Designing a minibinder against a LytTR domain

The chemical problem at this site is how to cover nonpolar side chains, spread over strands, a loop and a helix, while accommodating the lysine, arginine, glutamate and backbone groups among them. Burying a polar group costs energy unless something takes the place of the water it loses. The target is an HTH LytTR-type domain-containing protein from Halalkalibacterium halodurans, and the binder is a 93-residue minibinder.

Target sequence: MKIPAVDSKGNVTLIDHEDILYIVTKIEKVYIHTADEACTPVRTLKEFESLLAQYGFERLDKSNVTNIGQIKYFDRRRRVAYFDKDKKGKWVGVSRRNMQKIRDQWFY

Starting binder: QNYSYNMSEENFEELLKQLEEVGSQPFNESTYLQLSLAFEVLVKSAKNEKQAKRILKKMKKVFPPKDIKKAKKYMKKVLKKKGIDDVDYILDQ

Here is the predicted structure of the unmutated complex.
């Protein structure tokens, strides 16, 4: 499925859901994050939760909807999920009540 | 609010194809969200009468009949603000 969003240049781009790492709300704005970019969507976080649930996206706290299949490392102590093996890239927080949505595997 | 988007012709064609593909699936909340998202972006991105007519045709095929009147009203508002000619004529087809 292709998700229309506005890229950093102000043009509409189509993002494959498989390339989406997570969607986050910051200061009442919603952002779609891929590996290399952050795009502005045209829908709310709740709408994206409903739209992407069929593709394995989960809400991991109040402010994100995350592609579980893209998580490479999970720091249980800090409750932080990373999308790269080196933990140098993008990340999302996981609330305590949502910890059960993370499988019993983590990566360094 | 921003009532105009810039989108390549290639991406317009792909999104229009996706609108039709989603419309052939069983109707539920997820498919409705997909249809409404694609429709809104297509209408805001339409550059001319030809594209507007194609959006209208697909929308009438895939949206529930109860929503067609509201969708036409939305198209009229946005396309007129974008300066597209003959909007009333297009929507009466």
């Amino acid at each position: 499925m292709k998700i229309p969003a506005v890229d950093s240049k102000g043009n509409v781009t189509l993002i494959d859901h498989e390339d989406i790492l997570y969607i986050v709300t910051k200061i009442e704005k919603v952002y779609i994050h891929t590996a290399d970019e952050a795009c502005t969507p045209v829908r709310t976080l709740k709408e994206f939760e409903s739209l992407l649930a069929q593709y394995g996206f989960e809400r991991l706290d109040k402010s994100n909807v995350t592609n579980i299949g893209q998580i490479k490392y999970f720091d249980r102590r800090r409750r932080v999920a990373y999308f790269d093996k080196d933990k140098k890239g993008k990340w999302v927080g996981v609330s305590r009540r949502n910890m059960q949505k993370i499988r019993d595997q983590w990566f360094y | 609010q921003n009532y105009s988007y810039n989108m390549s012709e290639e991406n317009f064609e792909e999104l229009l194809k996706q609108l039709e593909e989603v419309g052939s699936q069983p109707f539920n909340e997820s498919t409705y969200l997909q249809l409404s998202l694609a429709f809104e972006v297509l209408v805001k991105s339409a550059k001319n009468e030809k594209q507007a007519k194609r959006i209208l045709k697909k929308m009438k095929k895939v949206f529930p009949p109860k929503d067609i009147k509201k969708a036409k009203k939305y198209m009229k508002k946005v396309l007129k603000k974008k300066g597209i000619d003959d909007v009333d004529y297009i929507l009466d087809q």

All structures and binding outcomes here are in silico predictions, not measurements.

At the start, a binder loop carrying Tyr5, Asn6 and Met7 runs along the target's Val12. The binder's first helix faces target Lys2 and Leu14, and its second spans target Pro4, Val42, Arg43 and Leu51. Each variant is made from, and compared with, the best design so far, which I call the baseline.

The E14M/Q34R variant, set against the starting design, is predicted to be a weaker binder. In the first helix, Glu14 forms a salt bridge with target Lys2, which methionine cannot do. In the second, Gln34 rests against target Met1 and Leu51, plausibly an awkward place for a charge. The variant cannot be placed reliably on the target, so both explanations are inferences, and neither replacement is kept.

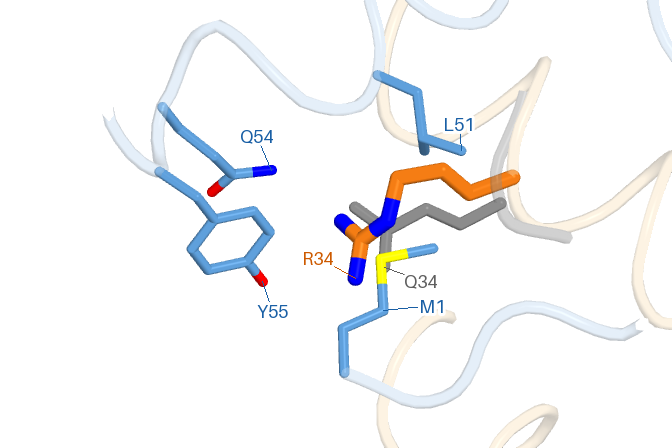
Q34R overlaid on the baseline pose near target Met1, Leu51, Gln54 and Tyr55, with the old side chain gray, the new one orange and target residues blue. In every panel, a dashed line is a polar contact in that particular model; the discussion ignores those that don't recur across predictions.

Predicted binding with N6D/N11L worsens. The binder's Asn6 makes a backbone-to-backbone hydrogen bond with target Val12, and its Asn11, in the first helix, touches target Leu14. Aspartate could in principle keep that bond, and leucine seems a reasonable neighbour for another leucine, so the old contacts do not explain the loss. The new arrangement is uncertain, and the starting design stays.

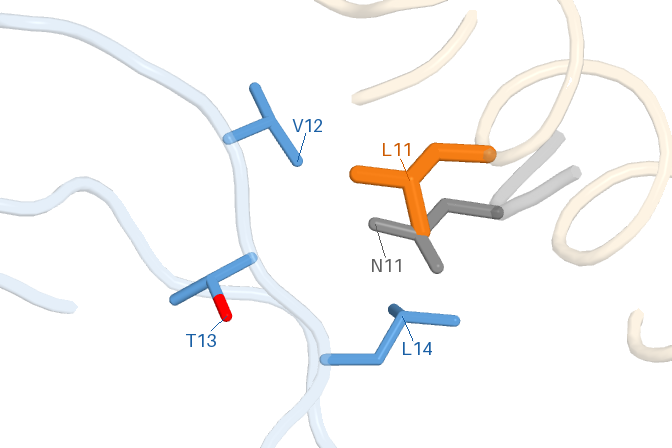
N11L beside target Val12, Thr13 and Leu14.

As for Y5F/S30N/Q34Y, the binder ends up with better predicted binding. In the loop, Phe5 keeps tyrosine's contacts with target Val12 and Val42 and adds Val6. In the second helix, Asn30 trades serine's hydrogen bond to target Gln54 for bonds to the side chain and backbone of target Ser50. Tyr34 still meets target Met1 and Leu51, but also reaches Lys2 and Ile3 and hydrogen bonds to the Lys2 backbone. A ring with a polar tip seems well suited to that mixed surface, though the replacements share the credit. The binder's Glu14 loses its salt bridge, but this variant becomes the baseline.

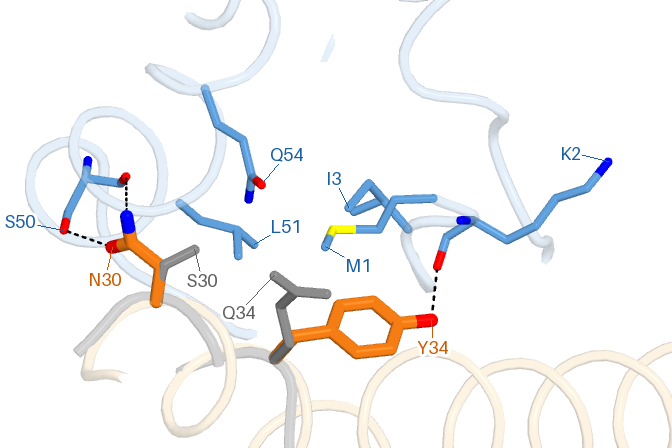
Q34Y and S30N with target Met1, Lys2, Ile3, Ser50, Leu51 and Gln54.

Modelled binding after N11I/L37M is far better than that of the baseline. Ile11 touches target Val12 as well as Leu14, putting a nonpolar side chain against nonpolar strand residues. In the second helix, Met37 retains leucine's contacts with target Pro4 and Arg43, gives up Val42, and gains Ile3 and Phe48. Its longer, flexible chain probably reaches where a branched one cannot. Elsewhere, the binder's Asn30 picks up target Leu51, and its Gln18 loses a hydrogen bond to the target's Lys2 backbone. Both replacements are carried forward, with their separate contributions unknown.

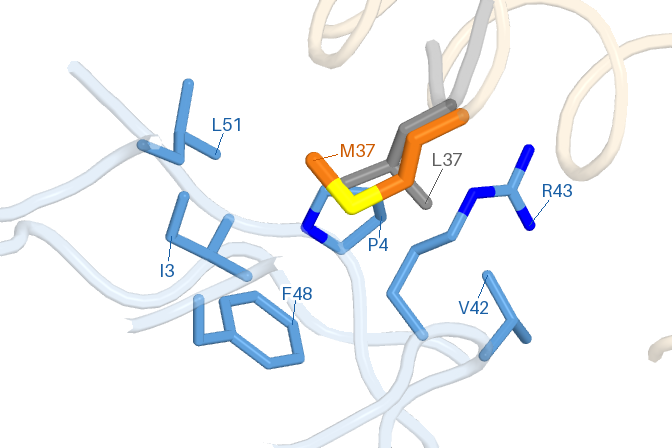
L37M among target Ile3, Pro4, Val42, Arg43, Phe48 and Leu51.

The E14L/L15R variant is predicted to be a far weaker binder than the baseline. In the baseline, Glu14 again pairs with target Lys2, and Leu15 lies against target Pro4 and Leu14. No dependable bound structure emerges for the variant, but removing a salt bridge while pushing a charge onto a nonpolar patch could account for the drop. Both replacements are discarded.

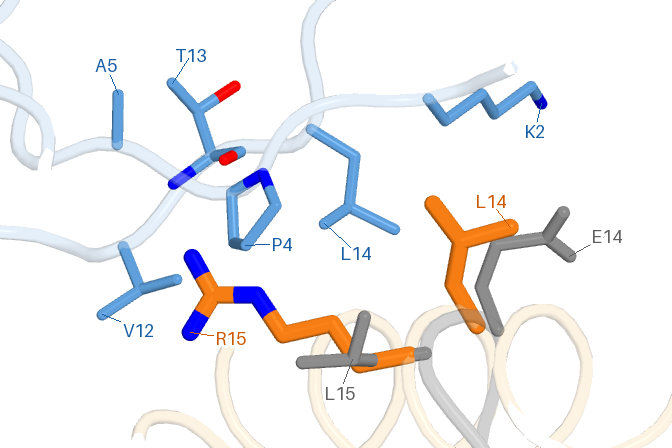
L15R and E14L overlaid on the baseline pose near target Lys2, Pro4, Val12 and Leu14.

Computed binding with M7Y/S36Q worsens sharply, and the baseline stands. The loop's Met7 sits against target Val12, whereas Tyr7 only grazes it. In the second helix, Gln36 keeps the hydrogen bond that the Ser36 backbone makes to target Arg43. Poorer loop packing may contribute, but the contacts change little for so large a loss.

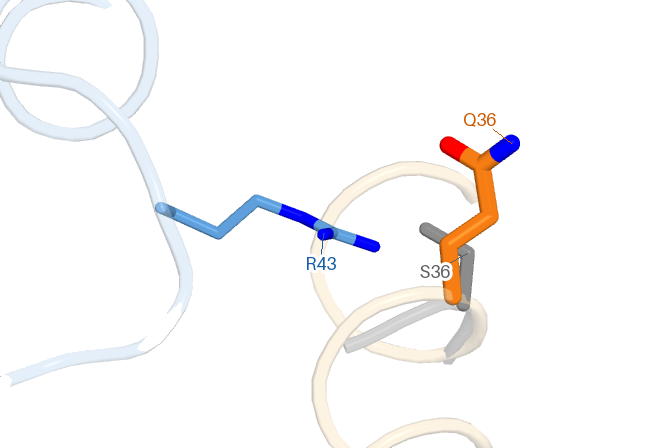
S36Q next to target Arg43.

With F5V/I11T/N30Y, the binder is expected to end up binding far worse. Val5 holds only target Val12, losing the ring's reach to Val6 and Val42. Thr11 keeps isoleucine's partners but offers them a more polar surface. Tyr30 leans on target Ser50 without asparagine's hydrogen bonds or its contact with target Leu51. The binder's Met37 gains target Val42, apparently too little compensation, and nothing is kept.

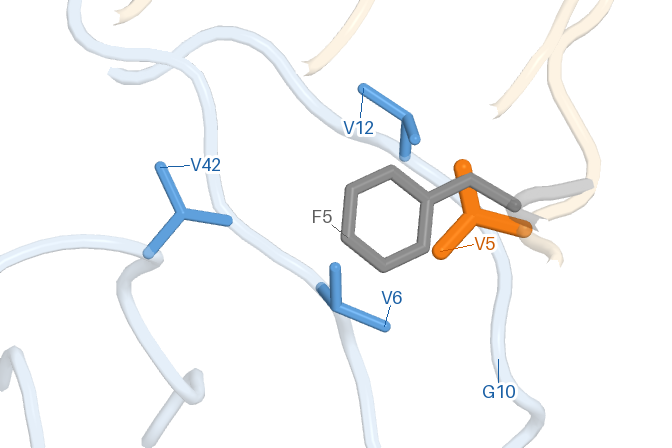
F5V with target Val6, Gly10, Val12 and Val42.

Predicted binding after Q18R/L33I is better than that of the baseline. Arg18, in the first helix, touches target Lys2 as glutamine does. Ile33, in the second, meets target Glu47 and Leu51 as leucine does. The binder's Ile11 also slips away from target Val12, so the contacts offer no clear reason for the gain. This variant is the new baseline.

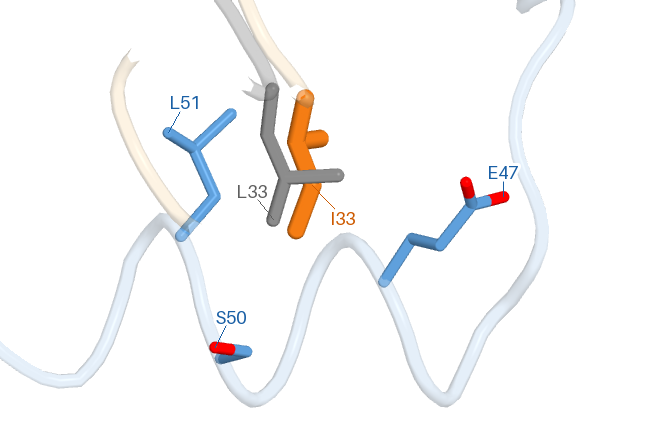
L33I beside target Glu47, Ser50 and Leu51.

The E29D/I33T/E40Q variant, set against that baseline, is a far weaker binder in the prediction. All the replacements lie in the second helix. Glu29 only brushes target Ser50, and Asp29 has no lasting partner. Thr33 loses target Leu51 and merely skims Arg43 and Glu47. Glu40 touches target Val42 and forms a salt bridge with Arg43, while Gln40 offers just a hydrogen bond to that arginine. Lost packing and lost charge pairing are both plausible causes, even though the binder's Ile11 regains target Val12. The baseline is unchanged.

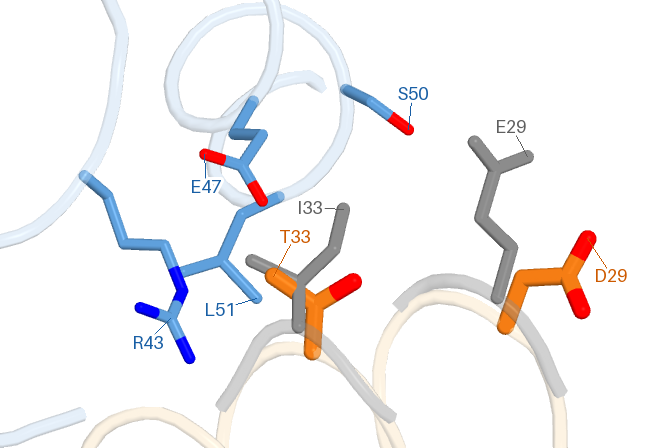
I33T and E29D near target Arg43, Glu47, Ser50 and Leu51.

Modelled binding with F5P/N6Q/Y34H worsens greatly. Of the target valines that Phe5 covers, Pro5 retains only Val6. Gln6 keeps the backbone pairing with target Val12 and extends it to Gly10, but touches target Asn11 without the former hydrogen bond. His34 reaches only target Met1, losing Leu51 and Lys2, backbone bond included. The binder's Ile33 also shifts from target Leu51 to Arg43, and its Ser36 loses a hydrogen bond to that arginine. Reduced coverage by the rings at 5 and 34 is a likely explanation, and the variant is dropped.

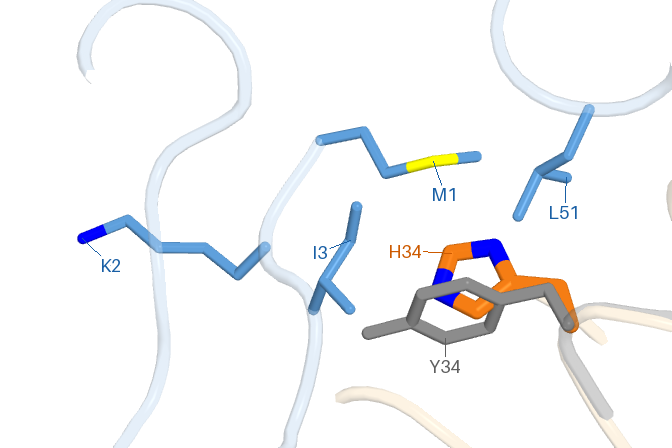
Y34H with target Met1, Lys2, Ile3 and Leu51.

As for Y34R/M37Q, predicted binding ends up far worse, so neither replacement stays. The baseline's Tyr34 and Met37 together cover target Met1, Ile3, Pro4, Phe48 and Leu51. Arginine and glutamine are long, but their polar ends are presumably costly to bury there. The variant's own contacts are too uncertain to confirm this.

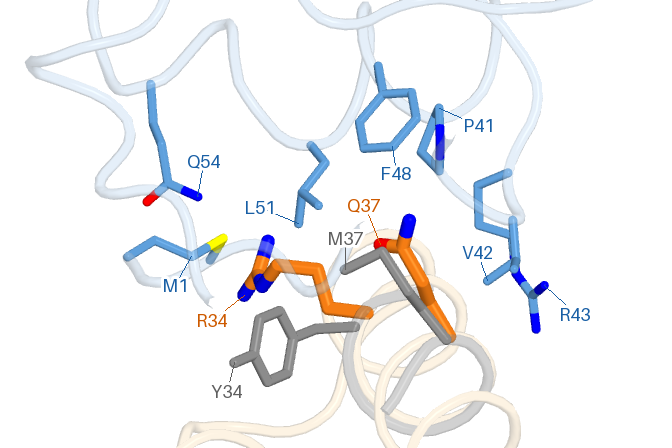
M37Q and Y34R overlaid on the baseline pose near target Met1, Val42, Arg43, Phe48 and Leu51.

Computed binding after R18W/I33D is far worse than that of the baseline. Trp18 keeps target Lys2 and adds Met1, while Asp33 abandons target Glu47 and Leu51 and hardly reaches Ser50. A carboxylate there may be repelled by Glu47, and it is a poor partner for leucine. The binder's Asn30 also loses its bonds to target Ser50, and its Leu15 leaves target Pro4. Regained contacts at binder Ile11 and Glu14 do not rescue the variant, which is set aside.

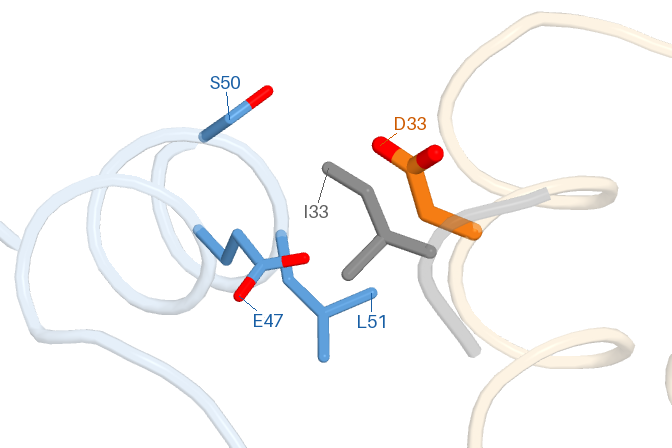
I33D beside target Glu47, Ser50 and Leu51.

The I11F/L15F variant is predicted to be a much weaker binder than the baseline, which stays. The binder's Ile11 and Leu15 both rest on target Leu14, with Leu15 also reaching target Pro4. Phenylalanine preserves their nonpolar character, so bulk or shape is the likelier problem, although there is no trustworthy placement in which to check for crowding.

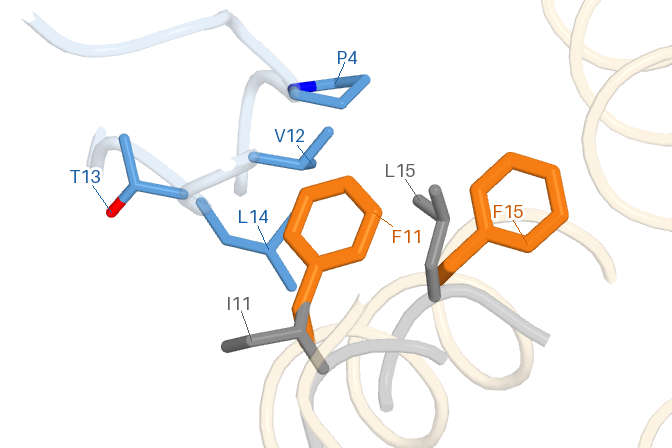
I11F and L15F overlaid on the baseline pose near target Pro4, Val12, Thr13 and Leu14.

Expected binding with E14L/L15F/I33Q worsens by a wide margin. In the baseline, Glu14 and Leu15 touch target Leu14, and Ile33 meets target Glu47 and Leu51. The variant's bound arrangement is unresolved. A ring at 15 and a polar group at 33 echo earlier losses, as does removing Glu14, but none can be singled out, and none is kept.

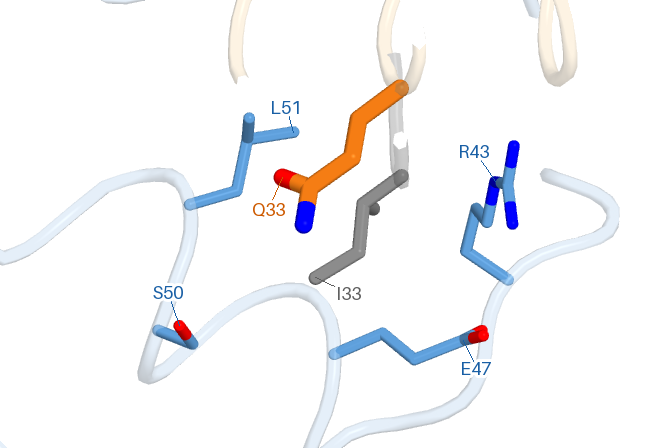
I33Q with target Arg43, Glu47, Ser50 and Leu51.

With F5N/M7I/M37F, the binder ends up binding far worse in the prediction. Asn5 removes the ring that covers the target's valines, Ile7 puts a branched chain where methionine meets target Val12, and Phe37 puts a rigid ring where methionine reaches target Ile3 and Phe48. Any of these could spoil the fit, and the new contacts cannot be assigned with confidence. The baseline remains.

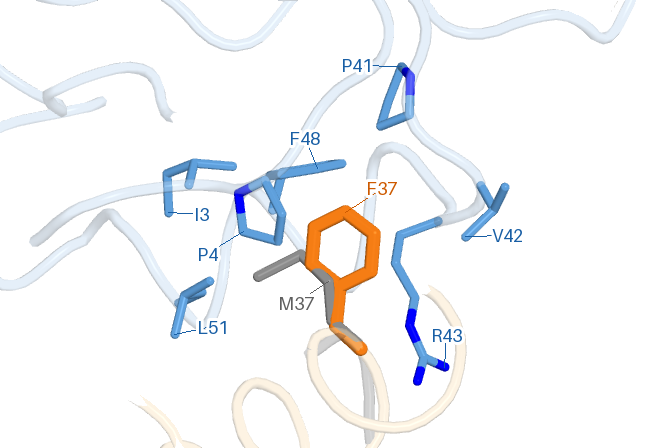
M37F among target Ile3, Pro4, Val42, Arg43, Phe48 and Leu51.

Predicted binding after N6L/E29L/E40Q is far worse than that of the baseline. Leu6 cannot reproduce asparagine's side-chain hydrogen bond to target Asn11, and Gln40 cannot form the salt bridge with target Arg43. The binder's Glu29 has little contact to lose, so I suspect those polar interactions, though the variant gives no reliable complex to inspect. It is not carried forward.

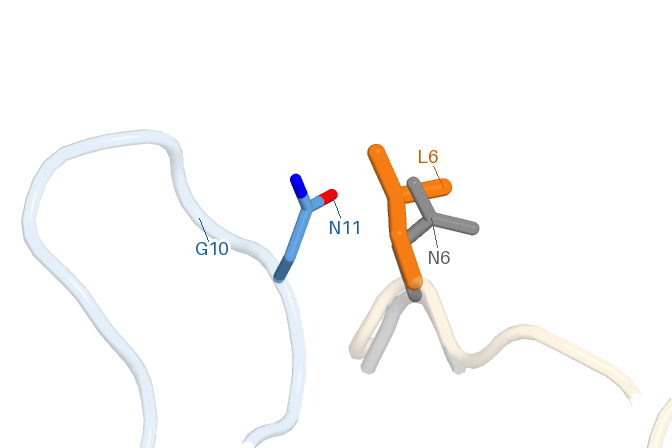
N6L next to target Gly10 and Asn11.

The best design overall carries Y5F/N11I/Q18R/S30N/L33I/Q34Y/L37M. It is predicted to bind far better than the starting design, and its interface is modelled with confidence.

Final binder: QNYSFNMSEEIFEELLKRLEEVGSQPFNENTYIYLSMAFEVLVKSAKNEKQAKRILKKMKKVFPPKDIKKAKKYMKKVLKKKGIDDVDYILDQ

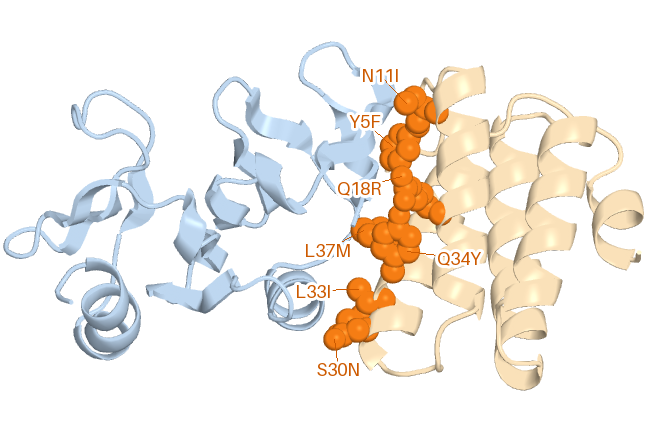
The whole final complex, with the target pale blue, the binder pale orange and side chains that differ from the start as orange spheres.

Because the replacements come in groups, preferences at single positions remain inferences. The predictions favor a closely fitted nonpolar face on the binder: Phe5 and Met7 against the target's valines, medium-sized aliphatic Ile11 and Leu15 against its Leu14, Ile33 against its Leu51, and flexible Met37 reaching its Ile3 and Phe48. Tyr34 suits the target's N-terminus by combining a broad ring with a hydrogen bond to the backbone. The binder's Val41, never varied, adds contact with target Pro4, Val12 and Val42.

Around that face, the predictions favor matched polar groups: binder Asn6 with target Asn11 and the Val12 backbone, Asn30 with target Ser50, and Ser36 and negatively charged Glu40 with target Arg43. They also favor retaining binder Glu14 and Arg18, for less obvious reasons. They argue against polar or charged residues at binder positions 15, 33 and 37, losing the aromatic ring at 5, and arginine or histidine at 34. Extra bulk is no substitute for fit, since every variant with an aromatic residue at 7, 11, 15 or 37 is predicted to bind far worse.